Q: The target is ferrous iron transport protein A from Chloroflexota: MPHETRRSRLSRESAPQNENPSEQLLPLSELESGQQATFVELRGGWGMKGRITSLGFTPGVSILMIQNYGWGPLIVEVRGTRVALGRHEANRILVQRSPS

The starting nanobody, numbered sequentially, is: EVQLVESGGGTVQPGGSLRLSCEVSGTTVSENLLGWDRQAPGKQRELVATIAIDGGTQYADSVKGRFAISRDKDKNTVYLEMNNLKPEDTAVYYCDVWLDFGGIMVLSTSWGQGTQVTVSS

The two are predicted to dock like this:
């Protein structure tokens, strides 16, 4: 990867405000192994909504990322059950990361 | 119902090789995400290798370059070829099938008994 330009030097004065004052919503696919987050909502894909809900993805539930190596399925734990998600599906699941 | 039967384990010396097999019934190896996990005594279950629907393979760092996952559509079987085995590879090995439930891949709750691999001098 090329060197990333630090945002603070380029847009500090005019940068848009962060919409989440203390924490950002992020796709589940960006949660790193060992991190915990709270399920917020499923973005699009109404066809999988019933399935994900029956697996325990309901608003406010805690999600623990068991494995996210950047390859293969993401493995999460929800209500004590381990579920493997494709990255495409995980991109549709919005979570709020818990402070460590 | 999905059923998995692992075989091919055994006792080998360090540096030896084994080929594990997993016969799958109730679904097909070509339409599912497949993998191998292992569990050593007193340790957590560890994902070792996966093969995606498109045939792409990935490995845990601890086995990369030594293990190879493959599948045979005609025999509906998943393989794990293990080379240059080390004592830390000693574990019960389980094959994994993630099933598609409405666009979500869910680890099957039907597990085989696993196959024991023991690497000792």
């Amino acid at each position: 990867m090329p060197h990333e330009t630090r945002r603070s030097r380029l847009s500090r004065e005019s940068a848009p405000q962060n919409e989440n004052p203390s924490e950002q919503l992020l796709p589940l696919s960006e949660l790193e192994s060992g991190q915990q987050a709270t399920f917020v909502e499923l973005r699009g894909g109404w066809g999988m909504k019933g399935r994900i809900t029956s697996l325990g993805f309901t608003p406010g539930v805690s999600i623990l990322m068991i494995q996210n190596y950047g390859w293969g399925p993401l493995i999460v734990e929800v209500r004590g059950t381990r579920v493997a998600l494709g990255r495409h599906e995980a991109n549709r699941i919005l979570v709020q990361r818990s402070p460590s | 119902e999905v059923q998995l039967v692992e075989s091919g384990g055994g006792t080998v010396q360090p540096g030896g090789s084994l080929r594990l097999s997993c016969e799958v019934s109730g679904t097909t190896v070509s339409e599912n995400l497949l993998g191998w996990d292992r569990q050593a005594p007193g340790k957590q279950r560890e994902l070792v290798a996966t093969i995606a629907i498109d045939g792409g393979t990935q490995y845990a760092d601890s086995v990369k370059g030594r293990f190879a996952i493959s599948r045979d559509k005609d025999k509906n079987t998943v393989y794990l070829e293990m080379n240059n085995l080390k004592p830390e590879d000693t574990a019960v090995y389980y094959c994994d099938v993630w099933l598609d439930f409405g666009g979500i891949m869910v680890l099957s709750t039907s597990w085989g008994q696993g196959t024991q691999v023991t690497v000792s001098s």

All structures and binding outcomes here are computed predictions, not measurements.

What do W98Y and G102L do in the binder's CDR3?

A: The starting design has no reliable pose, so neither old residue has known contacts. The pair is predicted to be beneficial. Tyr98 lies against the target's Ile75 and Arg82, while Leu102 rests on the target's Arg51 and hydrogen-bonds to it through the backbone. Either swap could be responsible, and this mutant becomes the incumbent.

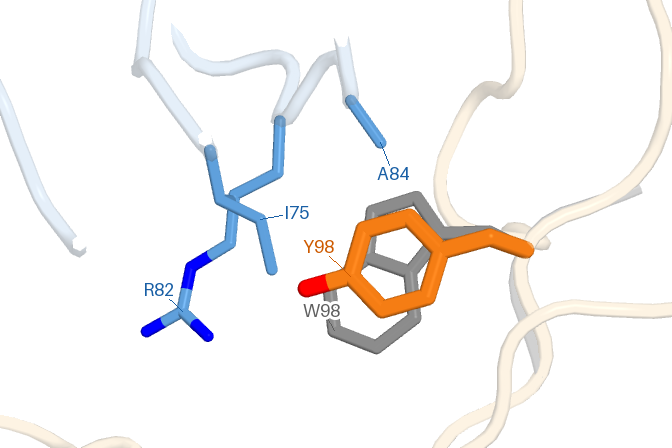
W98Y near Ile75 and Arg82, with the old binder overlaid on the new pose, old side chain gray, new orange and target residues blue. Throughout, dashed lines are the polar contacts of just the one model drawn; only those that persist from model to model count as bonds in the text.

Q: What about I104D with M105G?

A: The binder's Ile104 sits against Arg51 and Leu55 on a target helix, and its Met105 shares a backbone hydrogen bond with Ala84 on a target strand. The mutant is predicted to be strongly deleterious, with no dependable pose. A charge beside Leu55 may be costly, and glycine may loosen the backbone pairing.

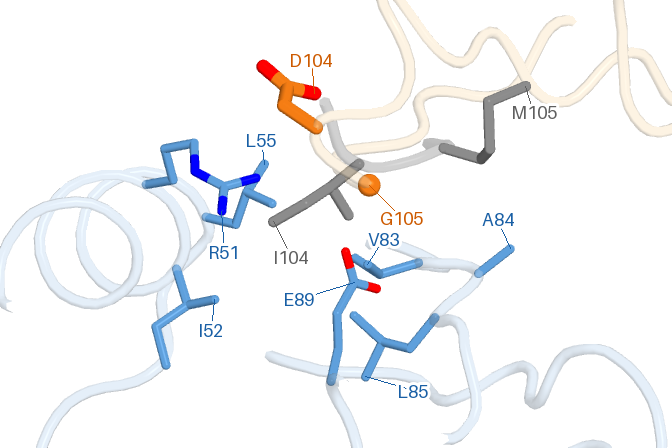
I104D and M105G overlaid on the earlier pose, near Arg51, Leu55 and Ala84.

Q: And G103R with I104F?

A: The binder's Gly103 grazes the target's Arg51 and Glu89, next to where Ile104 meets the helix. These swaps are predicted to be deleterious, and the pose becomes uncertain. Phenylalanine stays hydrophobic, so one suspect is the new arginine, bulky and positive near Arg51.

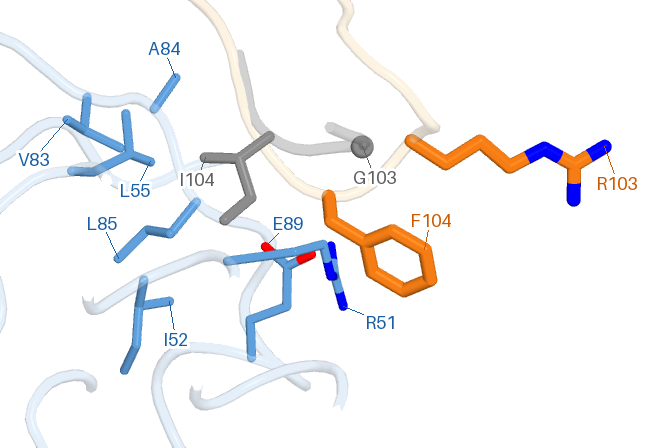
G103R and I104F overlaid on the earlier pose, near Arg51, Leu55 and Glu89.

Q: Suppose those positions take G103E and I104N?

A: Again the light glycine contact and the isoleucine on Arg51 and Leu55 are replaced. A strongly deleterious effect is predicted, without a settled pose. Glutamate might repel the target's Glu89, and asparagine offers Leu55 little nonpolar surface.

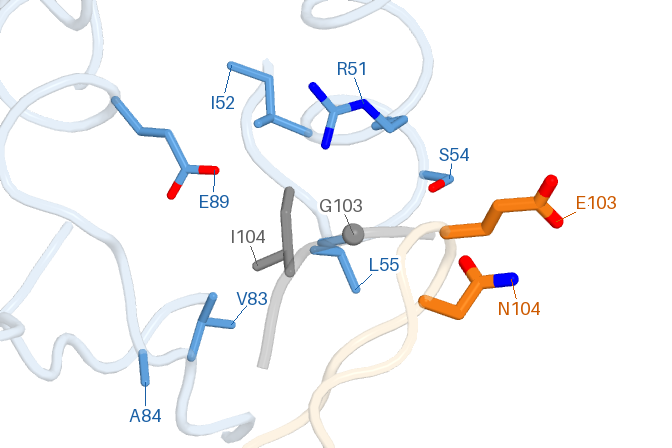
G103E and I104N overlaid on the earlier pose, near Arg51, Leu55 and Glu89.

Q: How do L33G in CDR1 and Q58V in CDR2 fare?

A: Leu33 touches the target's Pro73. Gln58 lies along the target's Gln67, Tyr69 and Trp71 and hydrogen-bonds to the Pro73 backbone. Together the swaps are predicted to be highly deleterious, leaving no trustworthy placement. Both shorten side chains, which probably withdraws support from this target loop.

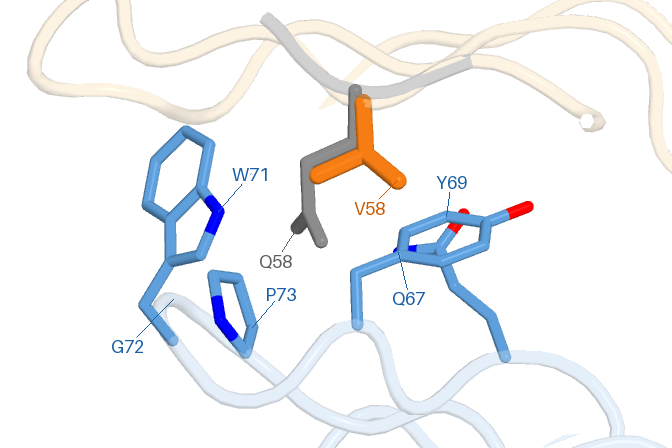
Q58V overlaid on the earlier pose, near Gln67, Tyr69, Trp71 and Pro73.

Q: What happens with D96Y and L102Y?

A: The binder's Asp96 only brushes the target's Arg82, while Leu102 holds Arg51. The prediction is strongly deleterious, and no clear pose emerges. Losing a negative charge near Arg82 could matter, as could fitting a rigid ring against Arg51.

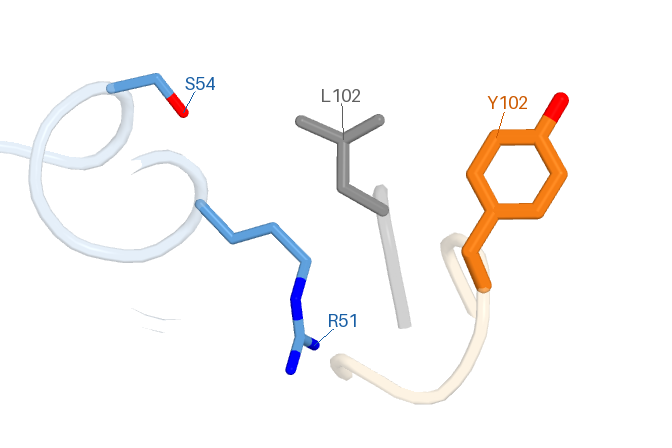
L102Y overlaid on the earlier pose, near Arg51 and Ser54.

Q: What of M105N with L107F?

A: Met105 and Leu107 pair backbone to backbone with the target's Ala84 and Arg82 respectively, and Leu107 also leans on Arg82. This mutant is predicted to be deleterious and cannot be placed with confidence. Side chains influence backbone shape, and asparagine's low preference for strands may disturb the pairing.

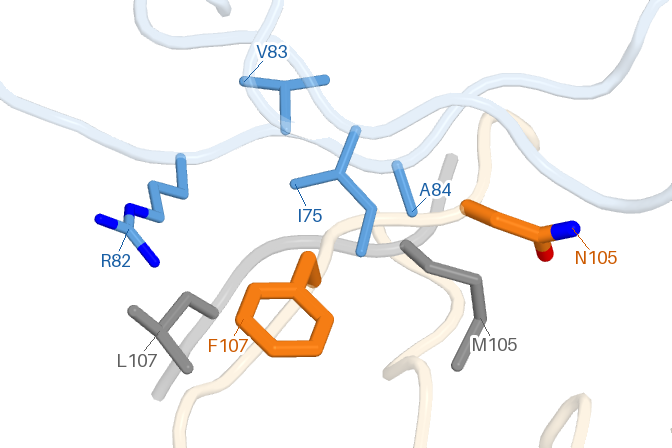
L107F and M105N with the target's Ile75, Arg82 and Ala84.

Q: And T57V with L102D?

A: Thr57 in CDR2 skims the target's Trp71, and Leu102 covers part of Arg51. The combination is predicted to be deleterious, with an unresolved pose. Aspartate complements arginine's charge, but may be a poor substitute for leucine's nonpolar contact. The valine's share is unknown.

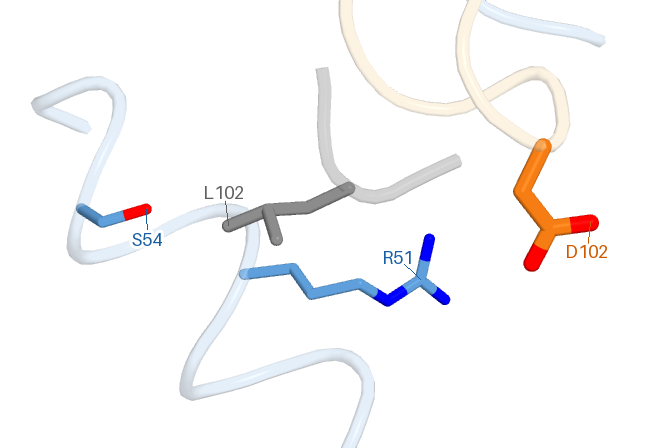
L102D overlaid on the earlier pose, near Arg51 and Ser54.

Q: What do G103L and I104Q bring?

A: They replace the glycine near Arg51 and Glu89 and the isoleucine against the helix. The result is predicted to be severely deleterious, with no reliable pose. The loop may need glycine's flexibility, a less polar partner for Leu55, or both; these paired swaps cannot tell us which.

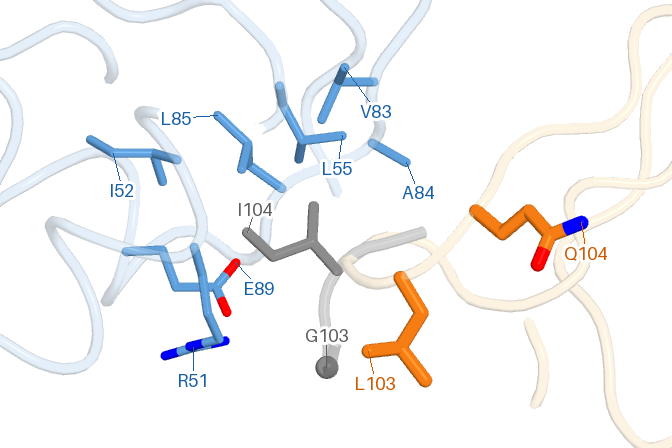
G103L and I104Q overlaid on the earlier pose, near Arg51, Leu55 and Glu89.

Q: What does M105W do alone?

A: Met105 contributes its backbone bond to the target's Ala84. Tryptophan is predicted to be deleterious, and the pose is no longer dependable. The side chain evidently matters too, perhaps because a bulky ring fits poorly beside the paired strands.

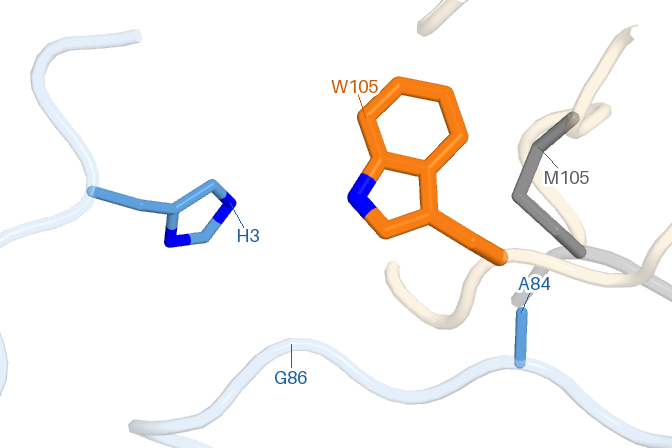
M105W with the target's His3, Ala84 and Gly86.

Q: How about Q58H with I104Y?

A: Gln58 contacts the target's Gln67, Tyr69, Trp71 and Pro73 backbone, while Ile104 meets Arg51 and Leu55. This pair is predicted to be strongly beneficial and becomes the incumbent. His58 gives up the Pro73 hydrogen bond but keeps the other neighbors. Tyr104 extends its reach to the target's Leu85 and Glu89, plausibly filling the space between helix and strand, though the credit cannot be divided.

Elsewhere, the binder's Tyr98 gains a hydrogen bond to Arg82, and Leu33 shifts from Pro73 to Ile75. Its Ala60 loses a backbone bond to Tyr69, and its Val106 leaves Leu55.

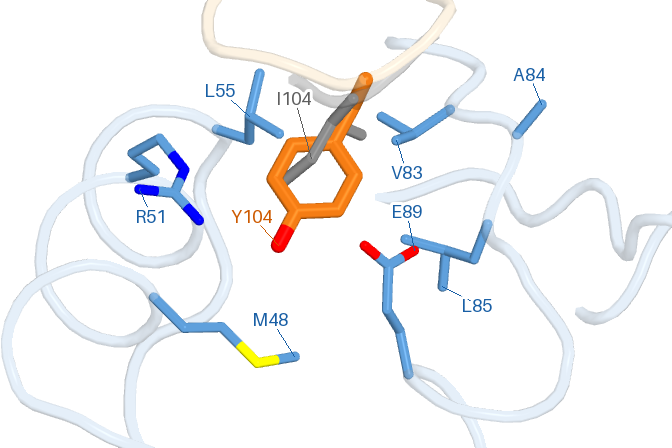
I104Y with the target's Arg51, Leu55, Leu85 and Glu89.

Q: What does M105W do in this new background?

A: Met105 still pairs with Ala84 through the backbone. Here the swap is predicted to be strongly deleterious. Trp105 keeps that bond and adds contact with Ala84, but the Tyr98–Arg82 and Leu102–Arg51 hydrogen bonds disappear, as does Leu33's contact with Ile75. Accommodating the ring seems to unsettle the surrounding interface.

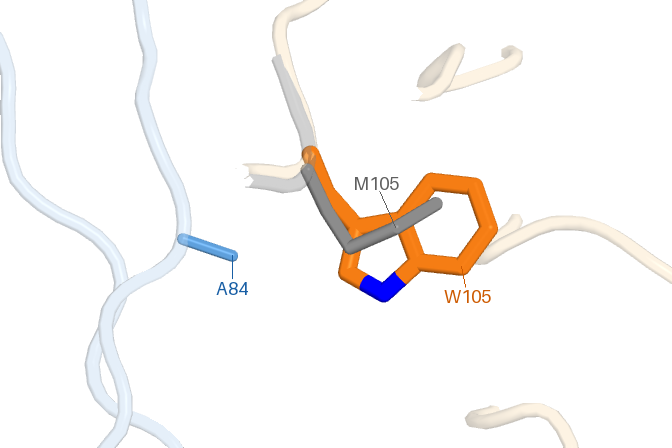
M105W with the target's Ala84.

Q: And Y59S, in CDR2?

A: The binder's Tyr59 makes a backbone hydrogen bond to the target's Tyr69. Serine is predicted to be beneficial, making this mutant the incumbent. Ser59 only grazes Tyr69, and Leu33 comes away from Ile75, so the contacts do not explain the gain.

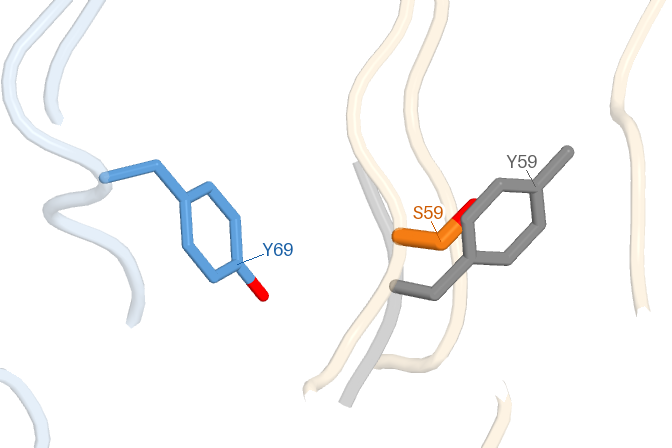
Y59S with the target's Tyr69.

Q: What follows from S59V with L102Q?

A: Ser59 is in light contact with Tyr69, and Leu102 both rests on and bonds to Arg51. The swaps are predicted to be deleterious. Val59 has no steady target contact. Gln102 keeps the backbone bond and adds a hydrogen bond to the target's Ser54, but no longer lies against Arg51, which Tyr104 now touches. The polar gain may not repay the lost leucine contact, although valine could also be responsible.

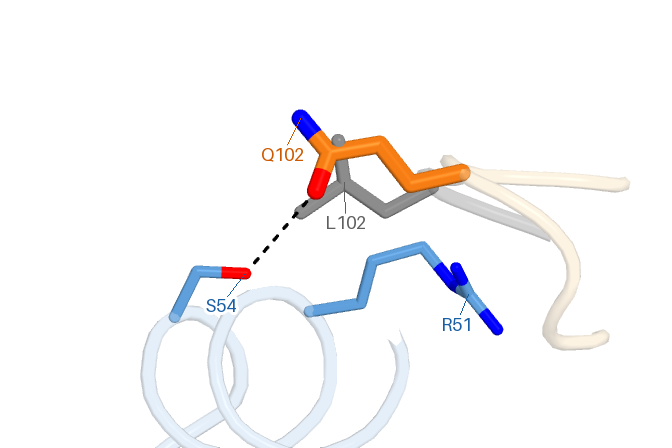
L102Q with the target's Arg51 and Ser54.

Q: What about F101W together with M105W?

A: Phe101 in CDR3 sits on the target's Leu55, and Met105 pairs with Ala84. The mutant is predicted to be highly deleterious. Trp101 spreads over Ser54 and Leu55, and Trp105 retains the backbone bond, but Tyr98 again loses its hydrogen bond to Arg82. Given its earlier behavior, M105W is the likelier cause.

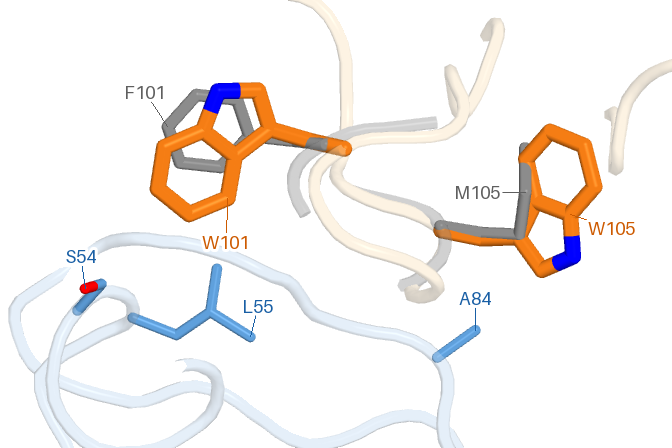
M105W and F101W with the target's Ser54, Leu55 and Ala84.

Q: What if L102G restores the starting glycine?

A: Leu102 meets Arg51 with both backbone and side chain. The reversal is predicted to be strongly deleterious. Gly102 preserves the hydrogen bond but loses the side-chain contact. This single swap shows that leucine matters in the model, probably by covering the nonpolar stem of Arg51 or by steadying the loop.

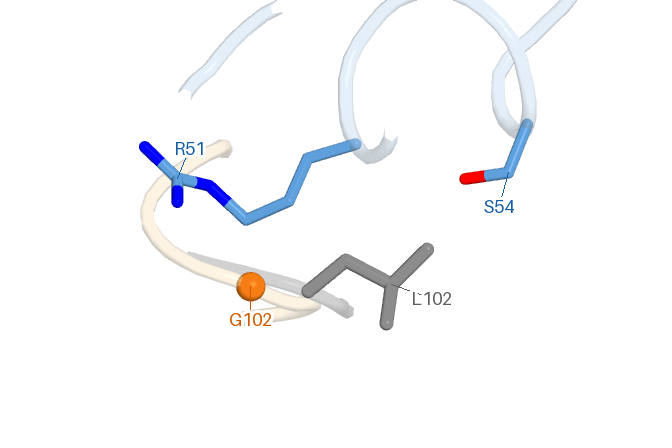
L102G with the target's Arg51 and Ser54.

Q: And L102G combined with L107R?

A: These leucines lie against the target's Arg51 and Arg82 respectively. Replacing both is predicted to be strongly deleterious. The backbone bonds survive, and Tyr104 and Met105 pick up contact with Arg51 and Ala84. Arg107 still lies along Arg82, bringing like charges together. Repulsion is plausible, but L102G alone already carries a large penalty.

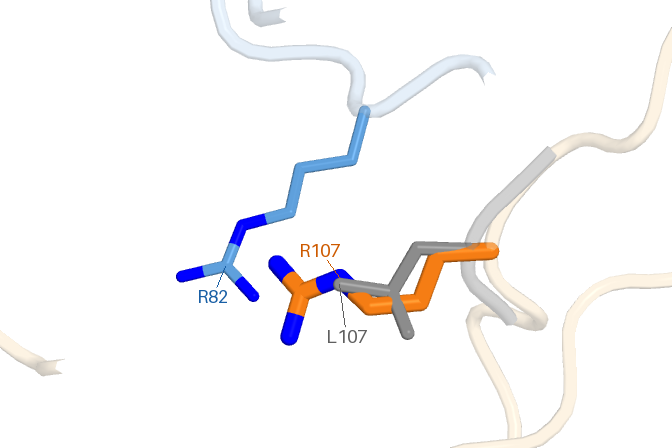
L107R with the target's Arg82.

Q: How do Y98V and Y104R turn out?

A: Tyr98 touches Ile75 and Arg82 and hydrogen-bonds to the latter, while Tyr104 spans Leu55, Leu85 and Glu89. A severely deleterious outcome is predicted, with no credible pose. Valine lacks tyrosine's reach and hydroxyl, and arginine may suit the two target leucines poorly despite the nearby glutamate.

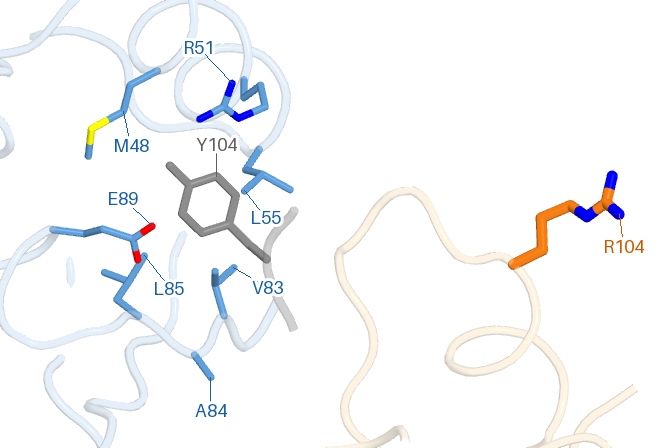
Y104R overlaid on the earlier pose, near Arg51, Leu55, Leu85 and Glu89.

Q: What about F101W with Y104I?

A: Both Phe101 and Tyr104 touch Leu55, with the tyrosine also reaching Leu85 and Glu89. This mutant is predicted to be deleterious. Trp101 and Ile104 each contact Arg51 and Leu55, and the binder's Met105 and Val106 settle against Ala84 and Leu55. Position 104 no longer reaches Leu85 or Glu89, which suggests tyrosine's length is useful, though F101W may contribute.

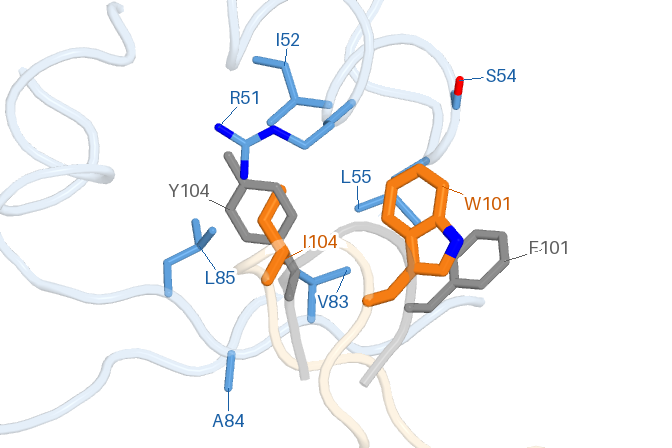
Y104I and F101W with the target's Arg51, Leu55 and Leu85.

Q: Which design is best overall?

A: The incumbent carrying Q58H, Y59S, W98Y, G102L and I104Y. It is predicted to be far better than the start, with a moderately confident interface. Its sequence is: EVQLVESGGGTVQPGGSLRLSCEVSGTTVSENLLGWDRQAPGKQRELVATIAIDGGTHSADSVKGRFAISRDKDKNTVYLEMNNLKPEDTAVYYCDVYLDFLGYMVLSTSWGQGTQVTVSS

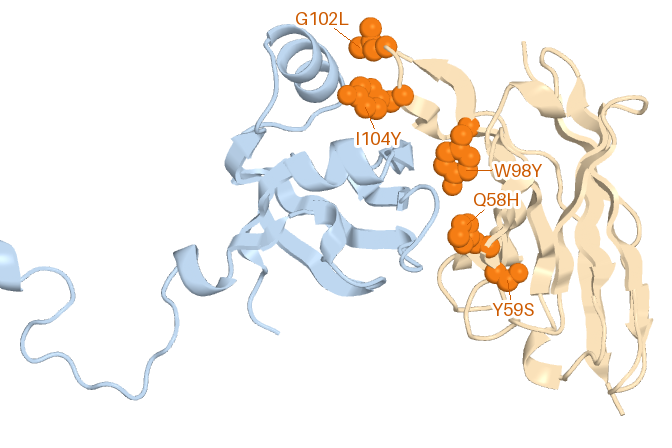
The whole final complex, with the target pale blue, the binder pale orange and side chains that differ from the start as orange spheres.

Q: What does this target want from a binder?

A: The predictions favor a CDR3 that pairs with the target's strand while covering the neighboring helix. The binder's Met105 and Leu107 supply backbone bonds to Ala84 and Arg82. Leucine at 102 suits Arg51, Phe101 covers Leu55, and a long aromatic, Tyr104, reaches Leu55, Leu85 and Glu89. Tyr98 offers a ring to Ile75 and a hydrogen bond to Arg82, which also forms a salt bridge with the framework's Asp37.

Around the target's loop, the favored design has His58 against Tyr69 and Trp71, now hydrogen-bonded to the Trp71 backbone, with a small serine at 59. The binder's Leu33 and Ala52 meet Pro73, its Leu47 meets Ile66 and Gln67, and its Thr50 hydrogen-bonds to Gln67.

The predictions argue most directly against glycine at binder position 102 and tryptophan at 105. On the weaker evidence of paired swaps, they also disfavor replacing Gly103, putting charged or amide side chains at 104, and trading Leu102 for a polar residue.